Interviewer: The target is a phosphoglycerate mutase from Kribbella, perhaps one domain of it: MSDNASLFIRSGEPAGVVARWLCGALGLERAAGAGDGEVGLRGRAVTVDDGWLGFIVRPNGYADVDPGPEDVQAMDGYPVEVDIRFGGRDDDVLKAEGKAAFERVVAVRPDLAVLLCHNLSLLVAAYLPGVGIKYFGPGTTPDAQDEGTWGPWVRG
The starting binder, a 63-residue minibinder: PVADVLGNPFFKTKVAEFARRANRDPSLSEEEKRERIAQYRQDLLDYMVHKPRVLYSILGLPD

Computed backbone of the complex, before any changes:
């Protein structure tokens, strides 16, 4: 199964700096196997008694620099991406772990805007400093078709 | 992991959006359009496939 959760973090910090405080915030350690320009991390799942999470922290490779109105994406303005995978097969566990990671990052870095996506195609949550957290309804996408829904939580 | 990416709605949407932009660009020949669309599709596929491959390695999982 290739399901993932993604955090997109509106931080100007290099990926290595973000990875360091993520280790402290989420109880993770550096892992081998990541490529150039990215950092791999590993830690225990926190919503179940048994299981492992893998993380990749890198510059956001999905950002569209100058999209037309029909091509805007929620994560375009978020320079850092964090890809999260659960070692088991239960997608509901991965969803819970993504939410837990999102909420913990917001708690540790309330100065940074953050997005949570599931399989890239679902926009699950957004945090905007000074405003709070929005949990989007099921089926919300980060794409232009849902800009009316996510826009206030991304642009301010 | 390739099959999962090819079926992902995000992948399909981004490729379709790029193709629409390329097809609307009057400065491109038909050959240039095809080449750019194919290159974008391949680059996105490689980018999206890279992540589960690295994460499988980090987690000690088979491909």
């Amino acid at each position: 199964m290739s399901d993932n959760a993604s955090l997109f973090i509106r931080s100007g910090e290099p990926a290595g700096v973000v990875a360091r405080w993520l280790c402290g915030a989420l109880g993770l350690e550096r892992a081998a196997g990541a490529g150039d320009g990215e950092v791999g991390l590993r830690g225990r799942a926190v919503t179940v008694d048994d299981g492992w999470l893998g993380f990749i922290v890198r510059p956001n490779g999905y950002a569209d620099v100058d999209p037309g109105p029909e091509d805007v994406q929620a994560m375009d303005g978020y320079p850092v991406e964090v890809d999260i995978r659960f070692g088991g097969r239960d997608d509901d566990v991965l969803k819970a772990e993504g939410k837990a990671a999102f909420e913990r990052v917001v708690a540790v870095r309330p100065d940074l805007a953050v997005l949570l996506c599931h399989n890239l195609s679902l926009l699950v949550a957004a945090y905007l400093p000074g405003v709070g957290i929005k949990y989007f309804g099921p089926g919300t996408t980060p794409d232009a078709q849902d800009e009316g829904t996510w826009g206030p939580w991304v642009r301010g | 992991p390739v099959a999962d990416v090819l079926g992902n709605p995000f992948f399909k949407t981004k490729v379709a959006e790029f193709a629409r932009r390329a097809n609307r660009d009057p400065s491109l020949s038909e050959e240039e359009k095809r080449e750019r669309i194919a290159q974008y599709r391949q680059d996105l596929l490689d980018y999206m496939v890279h992540k589960p491959r690295v994460l499988y390695s980090i987690l000690g999982l088979p491909d």
Where on the target does it sit?

Designer: Across a sheet edge and nearby loops. The binder's helix 3 lies along target strand residues G40 to R42, W52 to I56, R58, E81, D83 and R85. Its helix 2 faces the target's acidic loop residues D64, E70 and D71, plus Y62 and L120. Nothing here is measured in a lab: a model predicts each structure, and its own confidence in the interface decides how each edit is called. "The reference" means the best design so far.

Interviewer: Trial 1 combines D4N, R20Y and I58E. What do the old residues do?

Designer: Binder D4, on helix 1, touches target S2. R20, on helix 2, forms salt bridges with target E70 and D71. I58, on helix 3, lies against target A31, G40 and R42, and its backbone hydrogen-bonds to R42. Together, the edits are predicted to be strongly damaging, so the reference stays. The model finds no trustworthy placement, so there are no new contacts to read. One likely factor is the charge that I58E puts where a greasy side chain sat, though the trial can't separate the three.

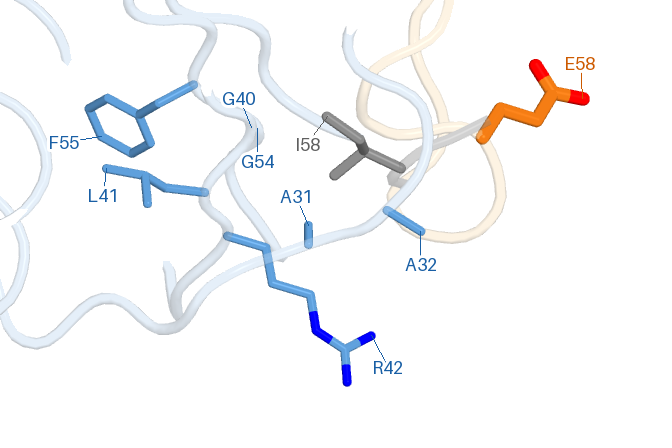
I58E, with the old side chain in gray, the new one in orange and target residues, including A31, G40 and R42, in blue. Throughout, dashed lines are the polar contacts of just the one model drawn; the text counts only contacts that most of the models share.

Interviewer: Trial 2 pairs H50R with V54I, both on helix 3.

Designer: Binder H50 hydrogen-bonds to target E38, and V54 rests on target A34 and I56. The pair is predicted to be strongly damaging, and the reference is unchanged. Again the modelled pose is unreliable. Nothing in the contacts explains this: arginine should suit acidic E38, and isoleucine is only slightly larger than valine.

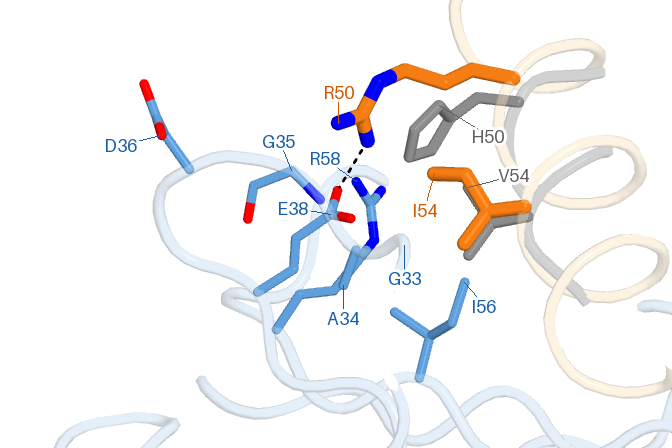
V54I and H50R beside target residues A34, E38, I56 and R58.

Interviewer: Trial 3 makes F10L, L44M and Y47R.

Designer: Binder F10, on helix 2, covers target Y62 and L120. On helix 3, L44 also meets Y62, while Y47 lies against target R58, G61 and Y62 and hydrogen-bonds to R58, E81 and the backbone of G61. A strongly damaging effect is predicted for the set, which is dropped. No dependable pose emerges. Y47R may contribute by bringing a positive charge towards target R58, but the other two edits can't be excluded.

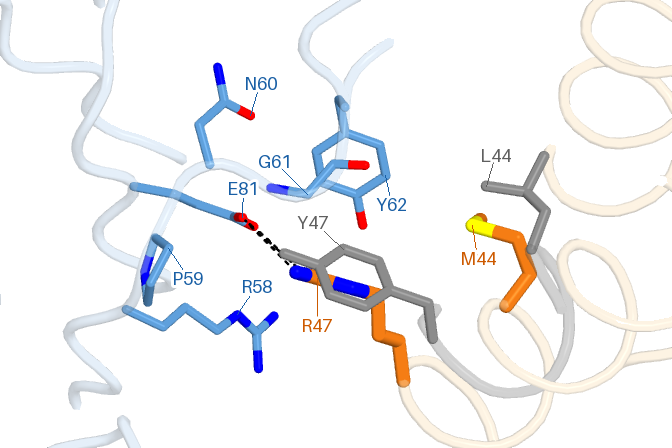
Y47R and L44M near target residues R58, G61, Y62 and E81.

Interviewer: Trial 4 returns to position 47 with Y47V, alongside H50R and P52M.

Designer: Y47 and H50 have the contacts already described, and binder P52 touches target R85. This combination is predicted to be advantageous and becomes the reference. V47 only grazes target R58, so most of the tyrosine's contacts are gone. R50 forms a salt bridge with target E38, though it also sits near the like-charged R58. M52 lightly meets target S2, N4 and R85. The opposite charges of R50 and E38 may help, but no single edit can take the credit.

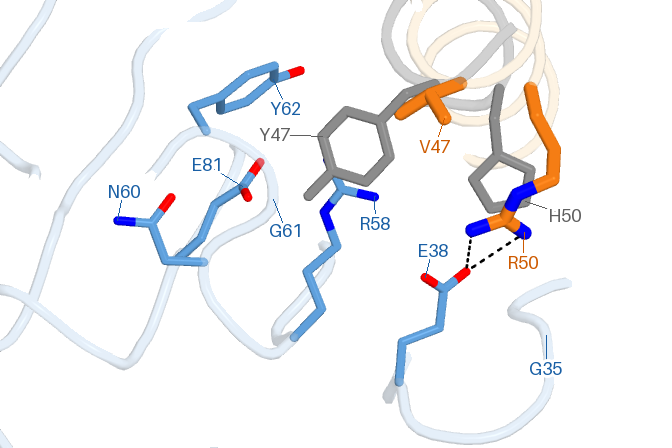
Y47V and H50R, with target residues E38, R58, G61, Y62 and E81.

Interviewer: Trial 5 is a single edit, L59N.

Designer: Near the end of helix 3, binder L59 covers target W52, L53, G54, R85 and G87. Replacing it is predicted to be strongly damaging, so leucine stays in the reference. N59 keeps only the contact with R85. Asparagine is polar and probably a poor substitute on this largely greasy patch.

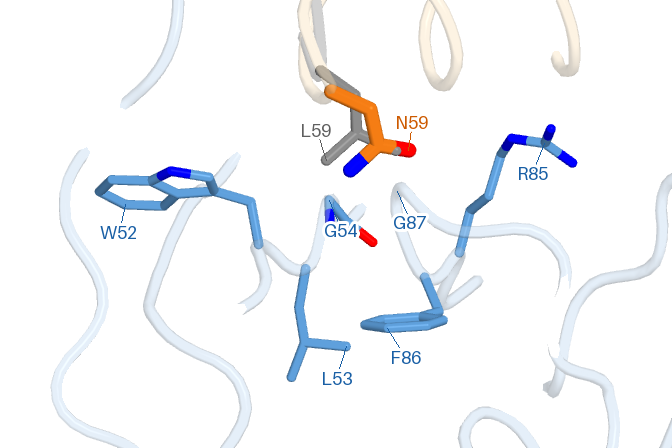
L59N against target residues W52, L53, G54, R85 and G87.

Interviewer: Trial 6 joins R24M, V54A and I58K.

Designer: Binder R24, on helix 2, has a salt bridge with target E70. V54 touches target A34 and I56, and I58 touches A31, G40 and R42. Strong damage is the prediction for the three together, and the reference holds. The model can't place the variant with confidence. R24M removes a charge that pairs with E70, which may matter, but the loss is shared among three edits.

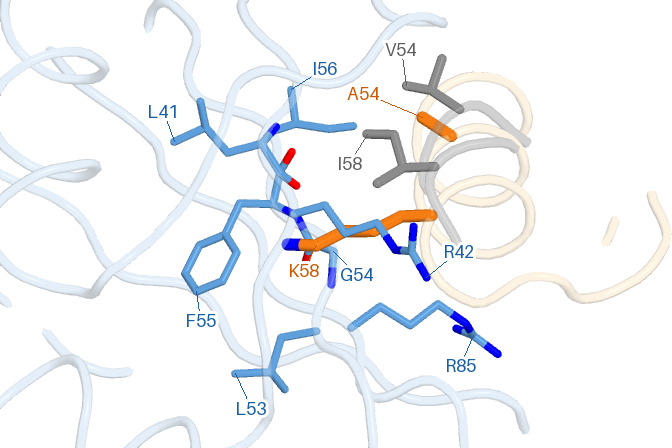
I58K and V54A, laid onto the earlier design's pose, near target residues G40's neighbors L41 and R42, with G54 and I56.

Interviewer: Trial 7 makes G7E on helix 1 and S57T on helix 3.

Designer: Both old residues sit at the margin: binder G7 lightly meets target M1, and S57 lightly meets target G33. The pair is predicted to be advantageous and is carried forward as the new reference. E7 has no lasting contact with the target, and T57 just reaches A32 and G33. Those contacts are too slight to explain the gain.

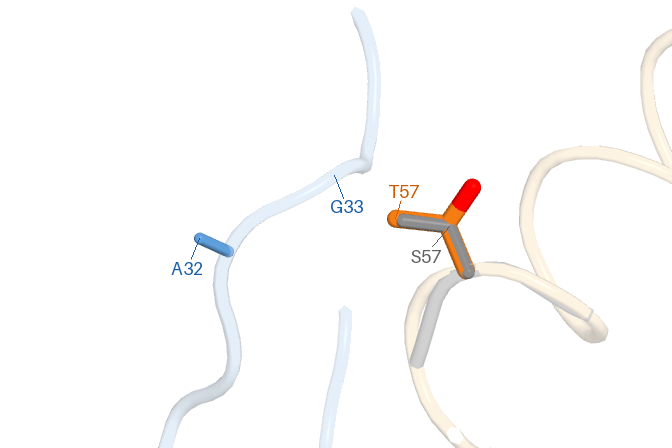
S57T beside target residues A32 and G33.

Interviewer: Trial 8 changes position 47 alone: V47F.

Designer: In the reference, binder V47 has no lasting contact with the target. Phenylalanine here is predicted to be advantageous, and it enters the reference. F47 now lies against target R58, G61 and Y62. The likely reason is its larger, aromatic surface, which reaches what valine can't.

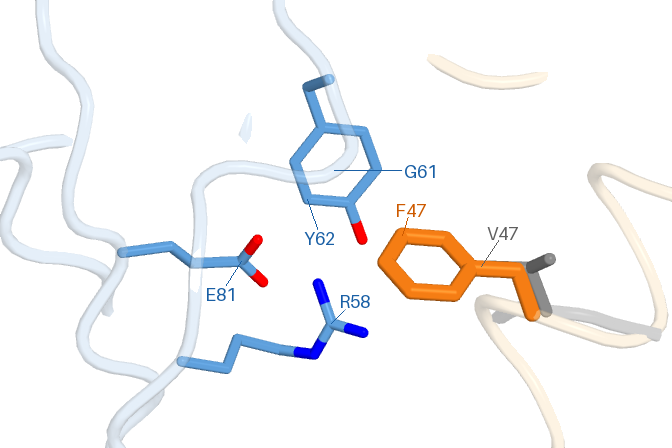
V47F with target residues R58, G61, Y62 and E81.

Interviewer: Trial 9 pairs F10L and E17L, both on helix 2.

Designer: Binder F10 covers target Y62, L120 and S121. E17 touches target D71, with D143 also near, so it faces like charges. Even so, the pair is predicted to be strongly damaging, and the reference stays put. L10 keeps Y62 and L120 but loses S121, and L17 has no lasting contact. Binder D4, N8 and K14 each lose a contact too. Leucine's smaller surface at position 10 may be part of it, but E17L is not ruled out.

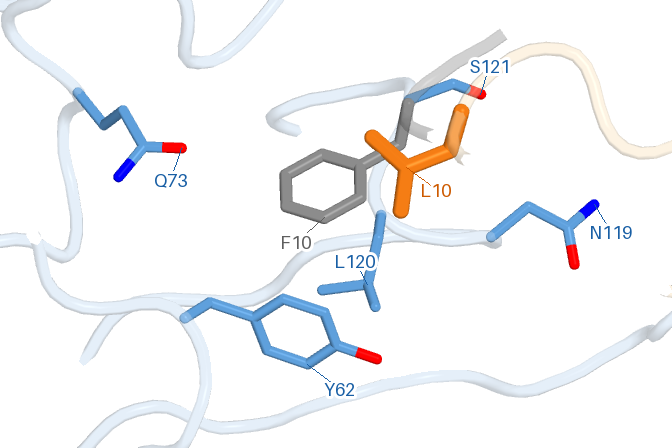
F10L with target residues Y62, N119, L120 and S121.

Interviewer: Trial 10 combines N8Y, F10L and L59T.

Designer: Binder N8, in a loop, hydrogen-bonds to target N119. F10 and L59 hold their usual places, on Y62, L120 and S121, and on W52, L53, G54, R85 and G87. The outcome is predicted to be strongly damaging, with no change to the reference. Y8 moves to target M1 and the backbone of S2, L10 again loses S121, and T59 loses W52 and G54. Threonine is smaller and more polar than leucine, a plausible part of the cause among three edits.

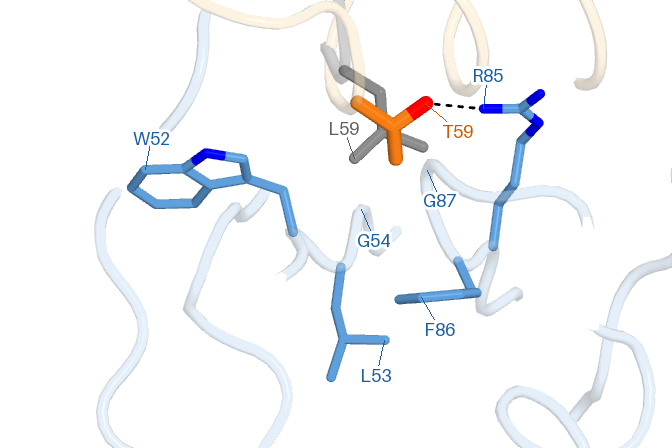
L59T near target residues W52, L53, G54, R85 and G87.

Interviewer: Trial 11 makes K51E and L55R on helix 3.

Designer: Binder K51 forms salt bridges with target E81 and D83, hydrogen-bonds to Y62 and touches I56. L55 covers target G54, F55, I56 and R85. The double edit is predicted to be strongly damaging, and the reference survives. E51 gains a salt bridge with target R58 but now faces E81 and D83 with the same charge. R55 pairs with D83 yet leaves G54 and F55. The charge clash at position 51 is a likely contributor, not a proven one.

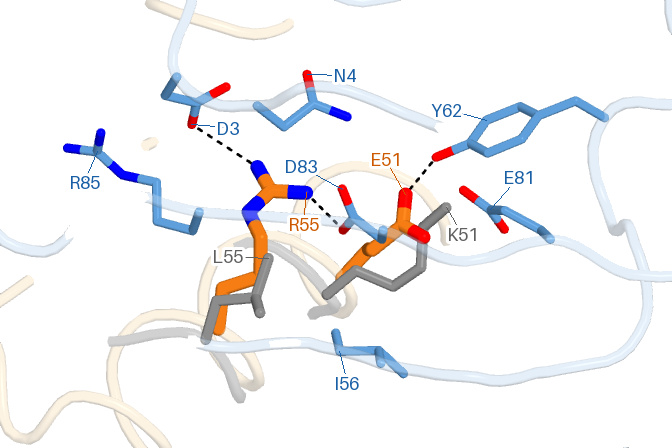
K51E and L55R among target residues I56, Y62, E81, D83 and R85.

Interviewer: Trial 12 pairs R21K with F47L.

Designer: Binder R21, on helix 2, forms salt bridges with target D64 and D71, while F47 covers R58, G61 and Y62. Here the prediction is damaging, though less severely than in the trials called strongly damaging, and the reference is kept. K21 retains both salt bridges. L47 keeps G61 and Y62 but loses R58, which makes the missing aromatic ring the likelier cause.

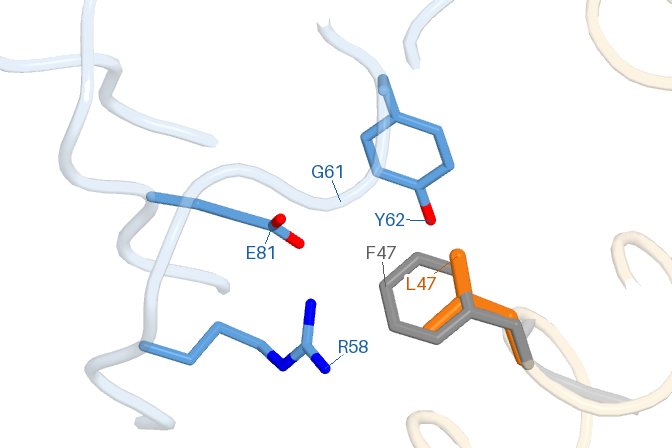
F47L beside target residues R58, G61, Y62 and E81.

Interviewer: Trial 13 makes R20M and L59F.

Designer: Binder R20 pairs with target E70 and D71, and L59 sits on the patch from W52 to G54, with R85 and G87. Strong damage is predicted, so neither edit is kept. The new pose can't be trusted. Methionine has no charge to offer the two acids, a possible cause, but L59F may be at fault as well.

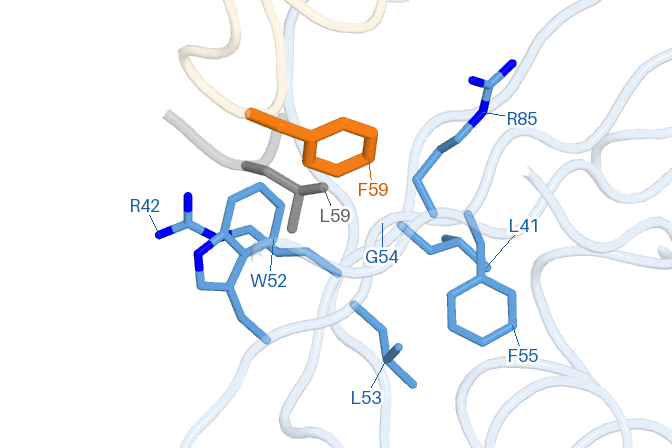
L59F with target residues W52, L53, G54 and R85.

Interviewer: Trial 14 joins D4E and R20Y.

Designer: Binder D4 touches target S2, and R20 has its salt bridges with E70 and D71. The two edits are predicted to be damaging, again short of the strongest losses, and the reference remains. E4 keeps S2 and adds a salt bridge with target R85, but Y20 has no lasting contact. Losing the positive charge at position 20 is the likelier reason.

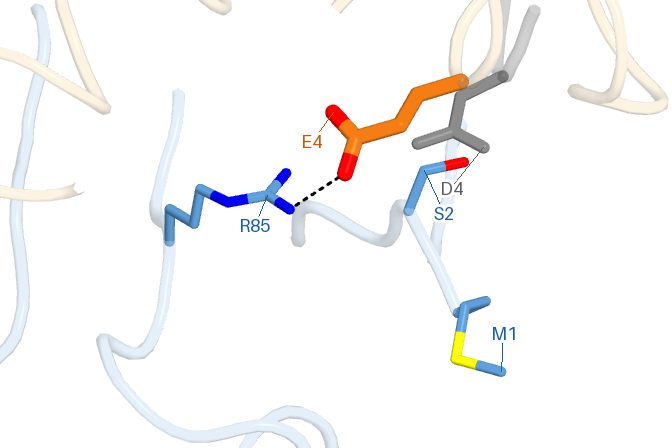
D4E near target residues M1, S2 and R85.

Interviewer: Trial 15 combines E7D, R21K and I58R.

Designer: Binder E7 barely meets target M1, R21 pairs with D64 and D71, and I58 lies on A31, G40 and R42. The trio is predicted to be strongly damaging and is set aside. No reliable pose comes back. I58R would put a positive charge near target R42, a plausible problem, though the edits aren't separated.

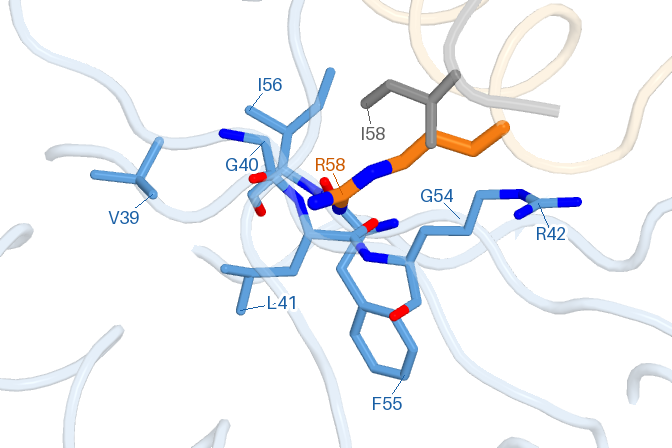
I58R, laid onto the earlier design's pose, near target residues G40, L41, R42 and G54.

Interviewer: Trial 16 is L55P alone.

Designer: Binder L55, on helix 3, covers target G54, F55, I56 and R85. Proline is predicted to be strongly damaging here, and the reference is not replaced. P55 keeps only R85. Its smaller side chain probably can't cover what leucine does.

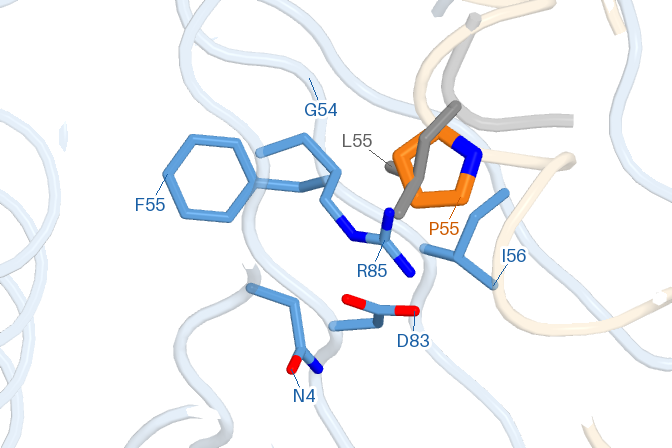
L55P with target residues G54, F55, I56 and R85.

Interviewer: Which design stands at the end?

Designer: The one from trial 8, which carries G7E, Y47F, H50R, P52M and S57T relative to the start. It is predicted to be far better than the starting design: PVADVLENPFFKTKVAEFARRANRDPSLSEEEKRERIAQYRQDLLDFMVRKMRVLYTILGLPD

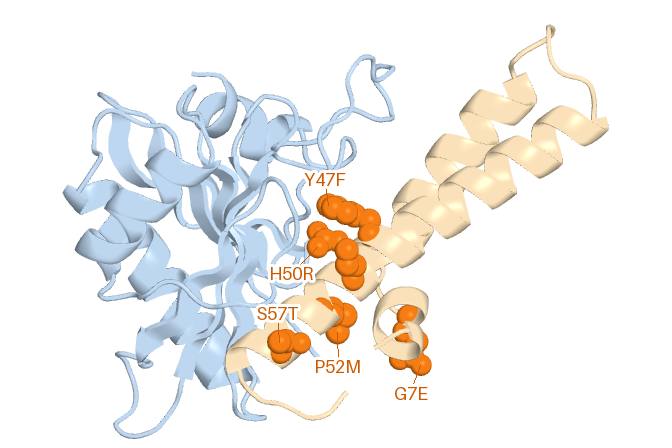
The whole final complex, with the target in pale blue, the binder in pale orange and the side chains that differ from the start as orange spheres.

Interviewer: What does this target want from a binder?

Designer: The predictions favor a greasy face on helix 3. The clearest evidence is at binder positions 55 and 59, where single edits away from leucine are strongly damaging. Position 58 seems to want isoleucine: glutamate, lysine and arginine all appear in strongly damaging trials, though always with other edits. Position 47 favors an aromatic side chain against target R58, G61 and Y62. Phenylalanine beats valine there in a clean comparison, but it is never tested directly against the original tyrosine.

Helix 2 appears to need positive charge facing the target's acids. R20 and R24 pair with E70, and trials that remove either charge do worse, always in company. At position 21, lysine keeps arginine's salt bridges, but its own effect is unresolved. On helix 3, K51 suits E81 and D83. R50 suits E38, yet H50R appears in both a damaging and an advantageous trial, so its value depends on context or on its partners.

F10 is worth keeping, since every trial with F10L is strongly damaging, though none tests it alone. Above all, avoid polar or smaller replacements for the leucines at 55 and 59, charge at 58, and negative charge facing E81 and D83.